Reshaping a minibinder for an M23 peptidase domain

A loop tyrosine stands out on the target, a Peptidase M23 domain-containing protein from Polyangiaceae, where it meets the second and third helices of a 72-residue minibinder. All structures and binding outcomes here are predictions, untested by experiment.

Target: MPEGVIAGYRADTGLDVMGIKKPVYAIASGYVDYAEAGHTLWTGPRDTPYCVRIELDTPIPYGNRKITHIYYAHLSELAHVQSEGAKPRTRIEGGDRIGTSGVANGSWHLHLGFLLDGEVEQSWGTFLFEDEIRKVMGDYRKGARLPKE

Starting binder: SEEEAWEIMRKMFRVVEKAIKAANEGDEEKKEELIEEFERLFDELESNGYGYYDEFYEYLILLLIMVALLRN

In silico complex, binder last:
């Protein structure tokens, strides 16, 4: 995991994965709630505009909570377009390409958000913080293969 | 070959999805068995010369995050 590219000095609302125009794949199967411009807490004038949120077929258990949706931000291209609220929702299988990474806050990266317990708005209390994700990955790394940060 | 690597990766996605299902069902033994299968597939991928950052980085990172979450 690359270091030091998160804006500000506090834990982010997810995890930034560095990469210049890298293909972005869905991490698990589900239905696309939206794949379109918008849906960010903040957008700078040079930020690439596309975000995808996918409702998972099977929530991922996390302690006494569940990760129910995965949020992908700052995409420069979308493989599939889905207007929020439009039906039917696009079906995505884990491993399918959903877009291309882009730019936010002056750096090329993908932002991954992990939304909890069916909450779909990005606000405090609805997502895993970066610190939590990094701790989980660090604990796993102690006996397993994680790439260096 | 690259085709073989992608086939291994697809198996890894399927195994992780089954592990998530087992975790939701409370079947810890099956969950751990599937995570072990994931790790064997990752070994197979690496033995074929793949798993470095340039070609599979985003893909592998996502799968590793999922497995780490399941073991938490």
């Amino acid at each position: 995991m690359p270091e030091g590219v998160i804006a500000g000095y506090r834990a982010d609302t997810g995890l930034d994965v560095m990469g210049i125009k890298k293909p972005v794949y869905a991490i698990a199967s589900g239905y696309v709630d939206y794949a379109e411009a918008g849906h960010t807490l903040w957008t700078g004038p040079r930020d690439t505009p596309y975000c995808v949120r996918i409702e998972l077929d099977t929530p991922i258990p996390y302690g006494n909570r569940k990760i129910t949706h995965i949020y992908y931000a700052h995409l420069s291209e979308l493989a599939h377009v889905q207007s929020e609220g439009a039906k039917p929702r696009t079906r995505i299988e884990g491993g399918d390409r959903i877009g291309t990474s882009g730019v936010a806050n002056g750096s090329w990266h993908l932002h991954l958000g992990f939304l909890l317990d069916g909450e779909v708005e990005q606000s405090w209390g609805t997502f895993l913080f970066e610190d939590e994700i990094r701790k989980v990955m660090g604990d796993y790394r102690k006996g397993a293969r994680l790439p260096k940060e | 070959s690259e085709e073989e690597a992608w086939e291994i990766m697809r198996k890894m996605f399927r195994v992780v999805e089954k592990a998530i299902k087992a975790a939701n069902e409370g079947d810890e033994e099956k969950k751990e068995e599937l995570i072990e299968e994931f790790e064997r597939l990752f070994d197979e991928l690496e033995s074929n010369g793949y798993g470095y950052y340039d070609e599979f980085y985003e893909y592998l990172i996502l799968l590793l995050i999922m497995v780490a979450l399941l073991r938490n």

That tyrosine is target Y140. Each trial applies substitutions to the baseline, the best design so far, and only an improvement is carried forward. Substituted residues always belong to the binder.

Q: Is K21I+L70I predicted to give a stronger binder, a weaker binder, or no change?

A: No change. The isoleucines settle against target T58 and P61, which the old side chains only graze, but the closer fit brings no evident benefit.

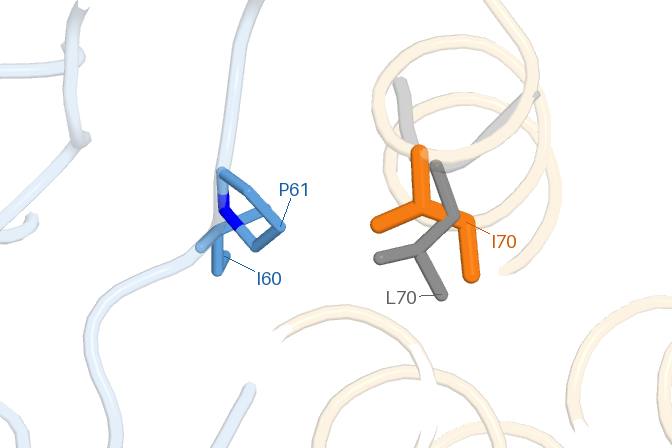
L70I beside target I60 and P61, with the old side chain gray, the new one orange and target residues blue. Here and below, any dashes link polar atoms that lie close in one sampled model; only those that persist from model to model count as bonds in the text.

Q: Compared with the baseline, does L62F+N72G improve predicted binding?

A: No, it is on a par. Phenylalanine keeps leucine's hydrophobic partners, target I27 and L112, and adds L110. Glycine largely gives up the binder's terminal contact with target V136.

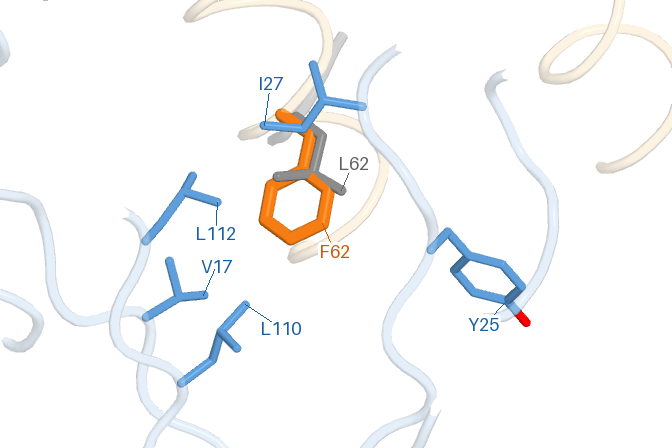
L62F among target I27, L110 and L112.

Q: Following F42I+L62V, how does modelled binding compare with the baseline?

A: It is comparable. Valine still reaches target I27 and L112, suggesting that position 62 accepts several hydrophobic sizes. Target R145 loses its packing with binder position 42 and its salt bridge to binder D43.

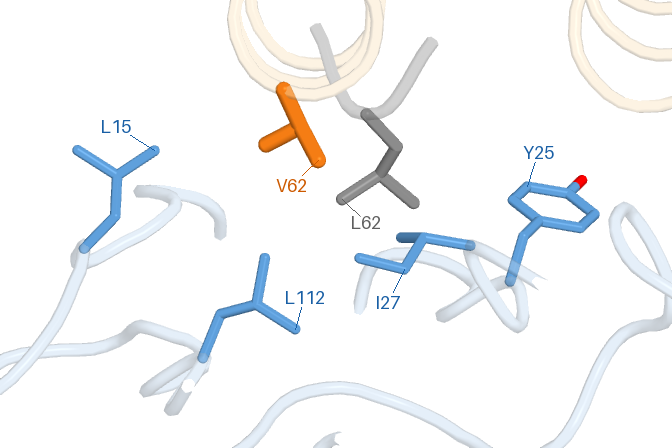
L62V near target I27 and L112.

Q: Does A23I+E39H weaken or strengthen the predicted association?

A: It does neither. Isoleucine rests on target P61 as alanine does. Histidine preserves the hydrogen bond to target Y140 and lays its ring against Y140 and R145.

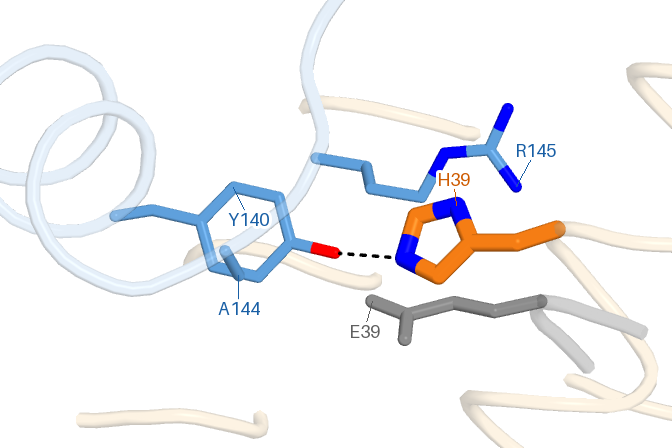
E39H beside target Y140, A144 and R145.

Q: Does E17Y+A23L enhance computed binding?

A: No, it is essentially unaltered. Tyrosine trades hydrogen bonds with target S29 for contact with G94, while leucine leaves target P61 and only brushes I60. The binder shifts, and new contacts, including a salt bridge from its E39 to target R141, may compensate.

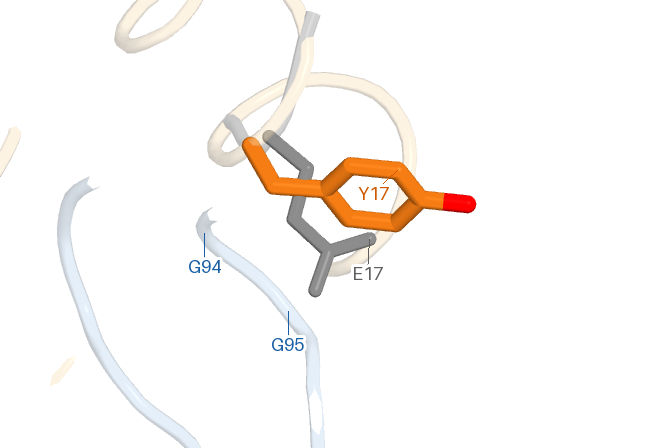
E17Y near target G94 and G95, with the old binder laid onto the new pose.

Q: Where does the prediction place Y59M+A68V: stronger, weaker or unchanged?

A: Unchanged. Methionine retains target Y25 but loses G95. Valine retains target V136 but loses M137 and Y140, so its extra bulk buys no extra packing.

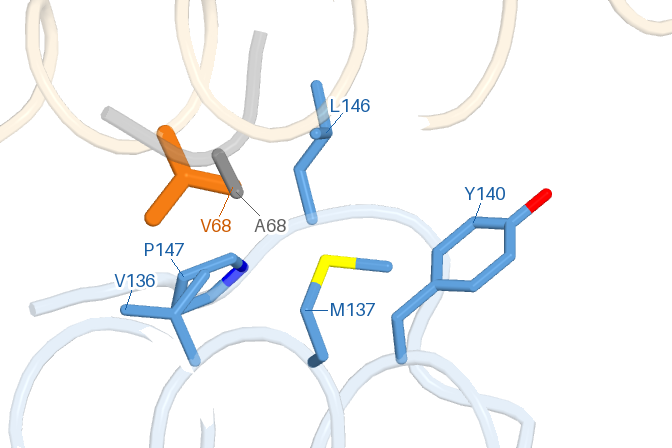
A68V beside target V136, M137 and Y140.

Q: Does F38R+V67R improve on the baseline's expected binding?

A: No, it declines. In the baseline, binder V67 leans on target Y140 and binder F38 skims it. The variant cannot be placed reliably. Putting long, charged side chains at these hydrophobic positions may disturb the interface or the binder's fold.

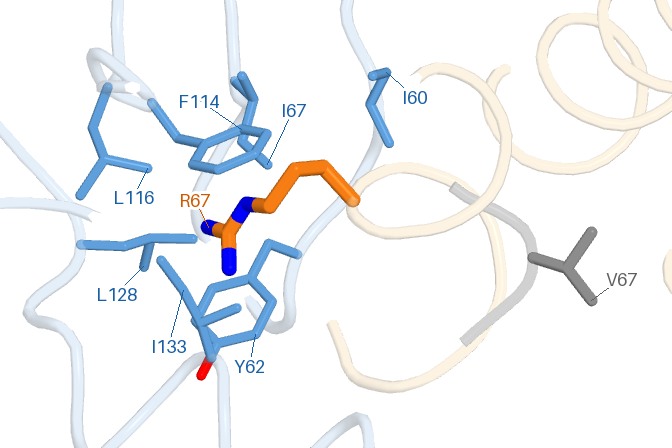
V67R laid onto the earlier design's pose, near target I60, Y62, I67 and F114.

Q: After E17W+A68Y, how does the binder compare?

A: It is predicted to bind far worse, and its placement is uncertain. The substitutions replace the glutamate bonded to target S29 and the alanine tucked against target V136, M137 and Y140. Since position 17 has already tolerated an aromatic ring, crowding at 68 seems the likelier cause.

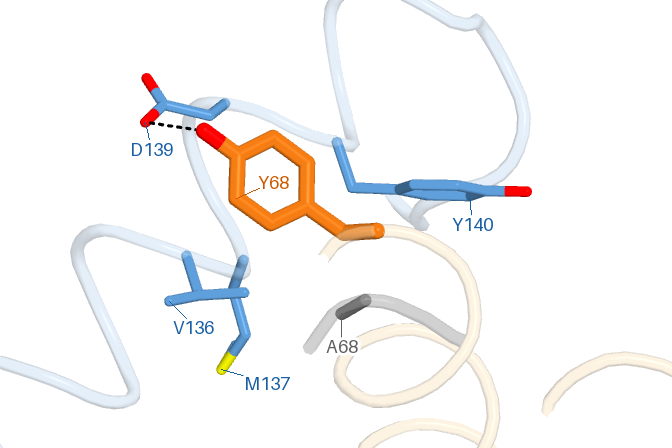
A68Y with target V136, M137 and Y140.

Q: Is F42D+D43Y expected to weaken or strengthen the association?

A: Neither. Aspartate 42 replaces ring packing on target R145 with a salt bridge, while tyrosine 43 abandons its predecessor's bridge. In effect, the charge pairing moves along by one residue.

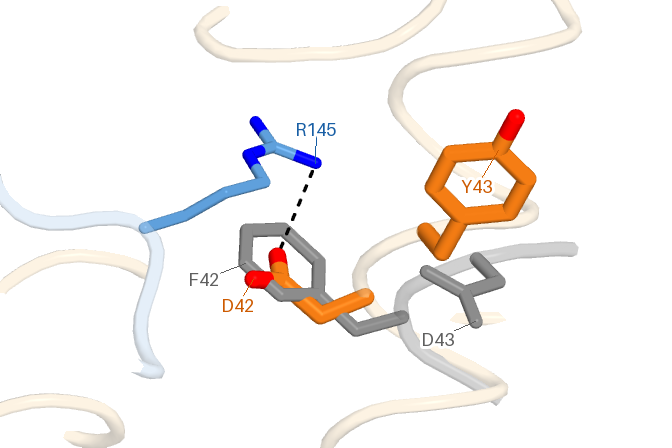
F42D+D43Y beside target R145.

Q: Does E17F+M66Y enhance predicted binding?

A: No, it reduces it sharply, leaving no dependable pose. Phenylalanine cannot reproduce glutamate's hydrogen bonds to target S29. Tyrosine may bury a polar hydroxyl where methionine meets target I27 and I60, though neither substitution is tested alone.

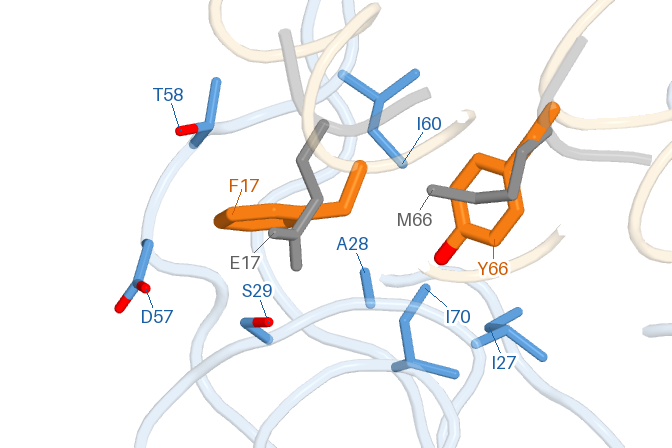
E17F+M66Y with target I27, S29 and I60.

Q: Does M66W+V67M count as stronger, weaker or unchanged in modelled binding?

A: Unchanged. Tryptophan keeps target I27 and I60 and extends to I67 and F114, while methionine 67 scarcely reaches target Y140. The binder shifts and loses packing on target P61. With tryptophan accommodated, size alone is unlikely to explain the previous trial.

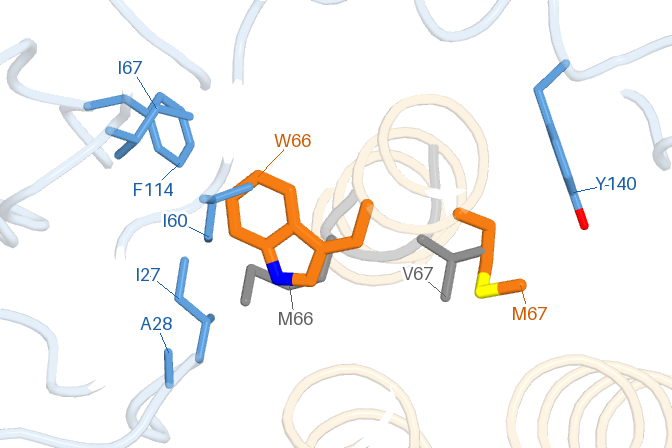
M66W+V67M among target I27, I60, F114 and Y140.

Q: Relative to the baseline, does D43Y+I61L improve computed binding?

A: No, the two are level. Tyrosine again forfeits the salt bridge to target R145. Leucine reaches target M137, where isoleucine has no lasting partner, but binder L64 loses target L146.

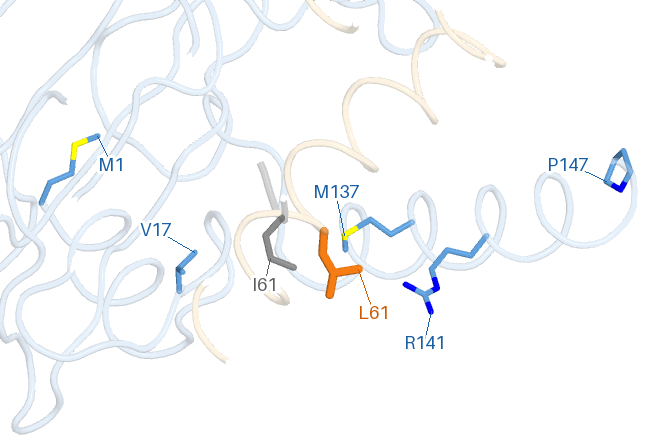
I61L near target V17, M137 and P147.

Q: Following L69V+N72F, how does predicted binding compare?

A: It is similar. The shorter valine keeps target Y62 and I67 but no longer reaches F114. Phenylalanine adds target Y62 and G63 to the existing V136 contact, possibly offsetting that loss.

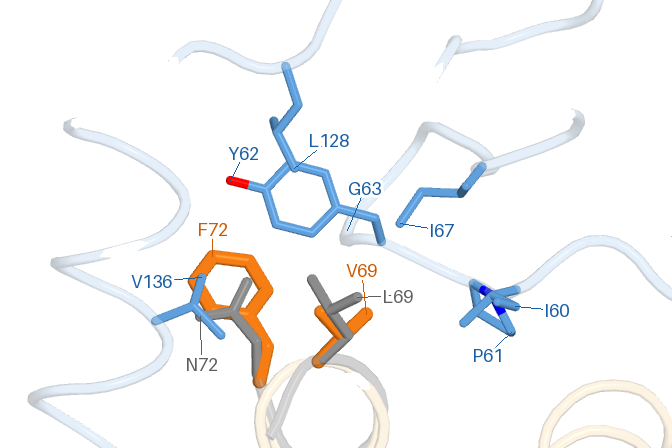
L69V+N72F beside target Y62, G63, I67 and V136.

Q: Does Y59N+I61P weaken or strengthen the modelled association?

A: It strengthens it greatly. Tyrosine 59 lies against target Y25 and G95, whereas asparagine stays against Y25 and hydrogen bonds to the backbone of target P23 and Y25. A short amide suits the exposed backbone of a strand, which may explain the gain. Proline, like the isoleucine it replaces, makes no persistent contact here, but could contribute by reshaping the third helix. Both substitutions enter the baseline.

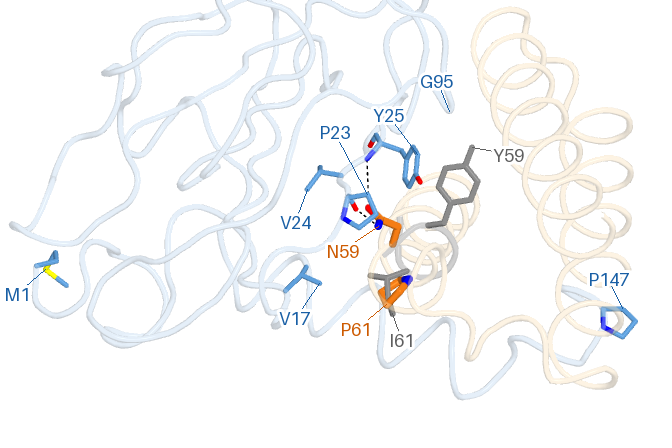
Y59N+I61P near target V17, P23 and Y25.

Q: Does A23L+R71G improve predicted binding over this new baseline?

A: No, it declines steeply. Leucine keeps alanine's contact with target P61, but glycine loses arginine's hold on target Y140. The pose shifts, separating binder A68 from target M137 and binder L69 from target F114. A23L is tolerated in an earlier pairing, so suspicion falls on glycine, which may also fray the helix end, although the baseline now differs.

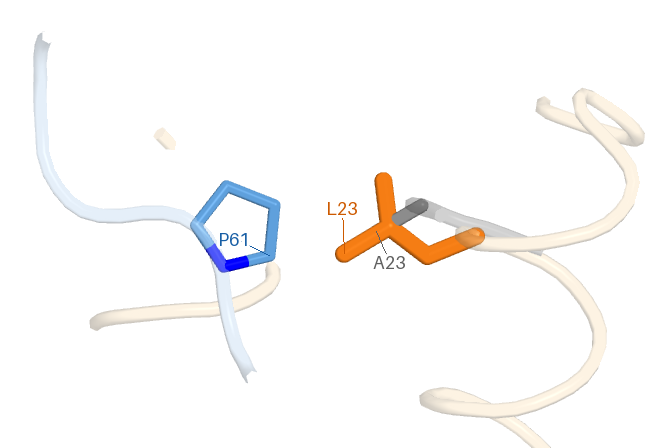
A23L beside target P61.

Q: Is E17D+E58I computed to be a stronger binder, a weaker one, or no different?

A: A much stronger binder. Glutamate 58 touches target G19 and K22, while isoleucine keeps K22 and engages target V17, V24 and L110. Covering this hydrophobic patch plausibly drives the gain, but aspartate 17 may share the credit. It preserves the hydrogen bonds to target S29, with target E93 replacing D57 as its nearby like charge. Both substitutions join the baseline.

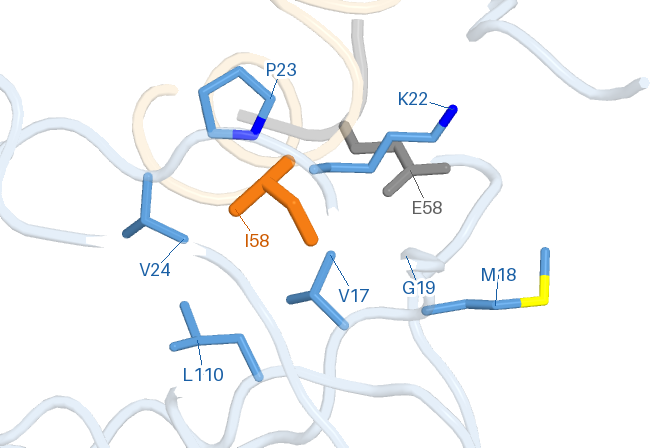
E58I among target V17, K22, V24 and L110.

Q: Against the updated baseline, does Y57Q+N72Q improve expected binding?

A: No, it declines. Tyrosine 57 spans target G19, K22 and P147. Glutamine keeps K22, turns toward target E3 and G4, and hydrogen bonds to the backbone of M18. Position 72 still touches target V136, so the lost ring packing probably outweighs the new polar contacts.

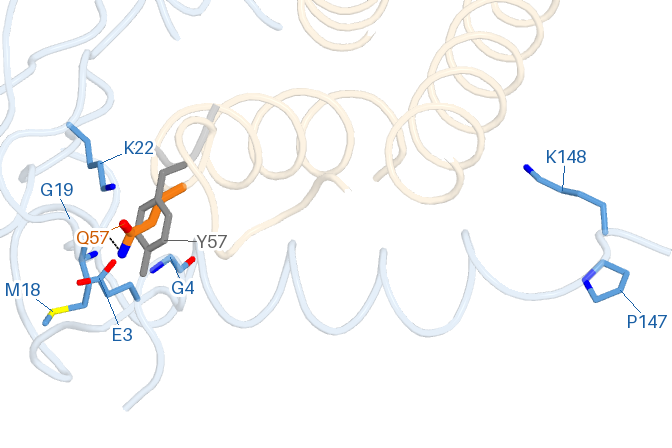
Y57Q near target M18, G19, K22 and P147.

Q: With N24A+E55L, how does the binder compare with the baseline?

A: It is predicted to bind far worse. Alanine keeps target T58 but loses asparagine's hydrogen bond to the backbone of target P59. Leucine loses glutamate's hydrogen bond to target Y25 and finds no stable partner. The binder shifts, suggesting that one or both bonds help position it.

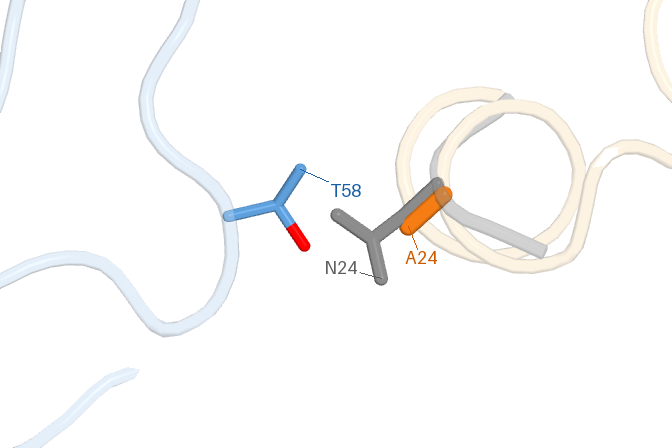
N24A beside target T58, with the old binder laid onto the new pose.

The best design carries E17D+E58I+Y59N+I61P and is predicted to bind far better than the start, with a confidently modelled interface.

Final binder: SEEEAWEIMRKMFRVVDKAIKAANEGDEEKKEELIEEFERLFDELESNGYGYYDEFYINLPLLLIMVALLRN

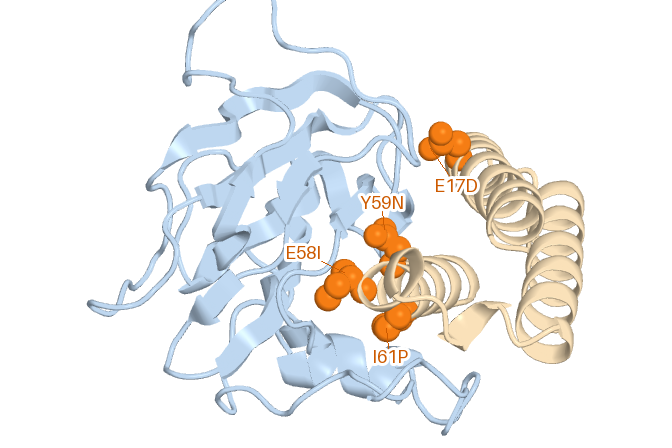
The final complex, with the target pale blue, the binder pale orange and the side chains that differ from the start as orange spheres.

The predictions favor a hydrophobic third helix with polar contacts around it. Binder I58 and L62 cover the patch around target V17 and L110, while binder I65, M66 and L69 gather around target F114. In the final model, binder P61 also meets target V17 and L146. Positions 62, 66 and 69 tolerate some change in hydrophobic size, with no sign of gain.

Around this core, the predictions favor asparagine at binder 59 for the backbone of target Y25, aspartate at 17 for target S29, and hydrogen-bonding side chains at 24 and 55. They also favor keeping the binder's aromatic Y57, a small residue at 68, and R71 against target Y140. Because every substitution is tried in a pair, the warnings are provisional: avoid arginine at 38 and 67, tyrosine at 66 and 68, and glycine at 71.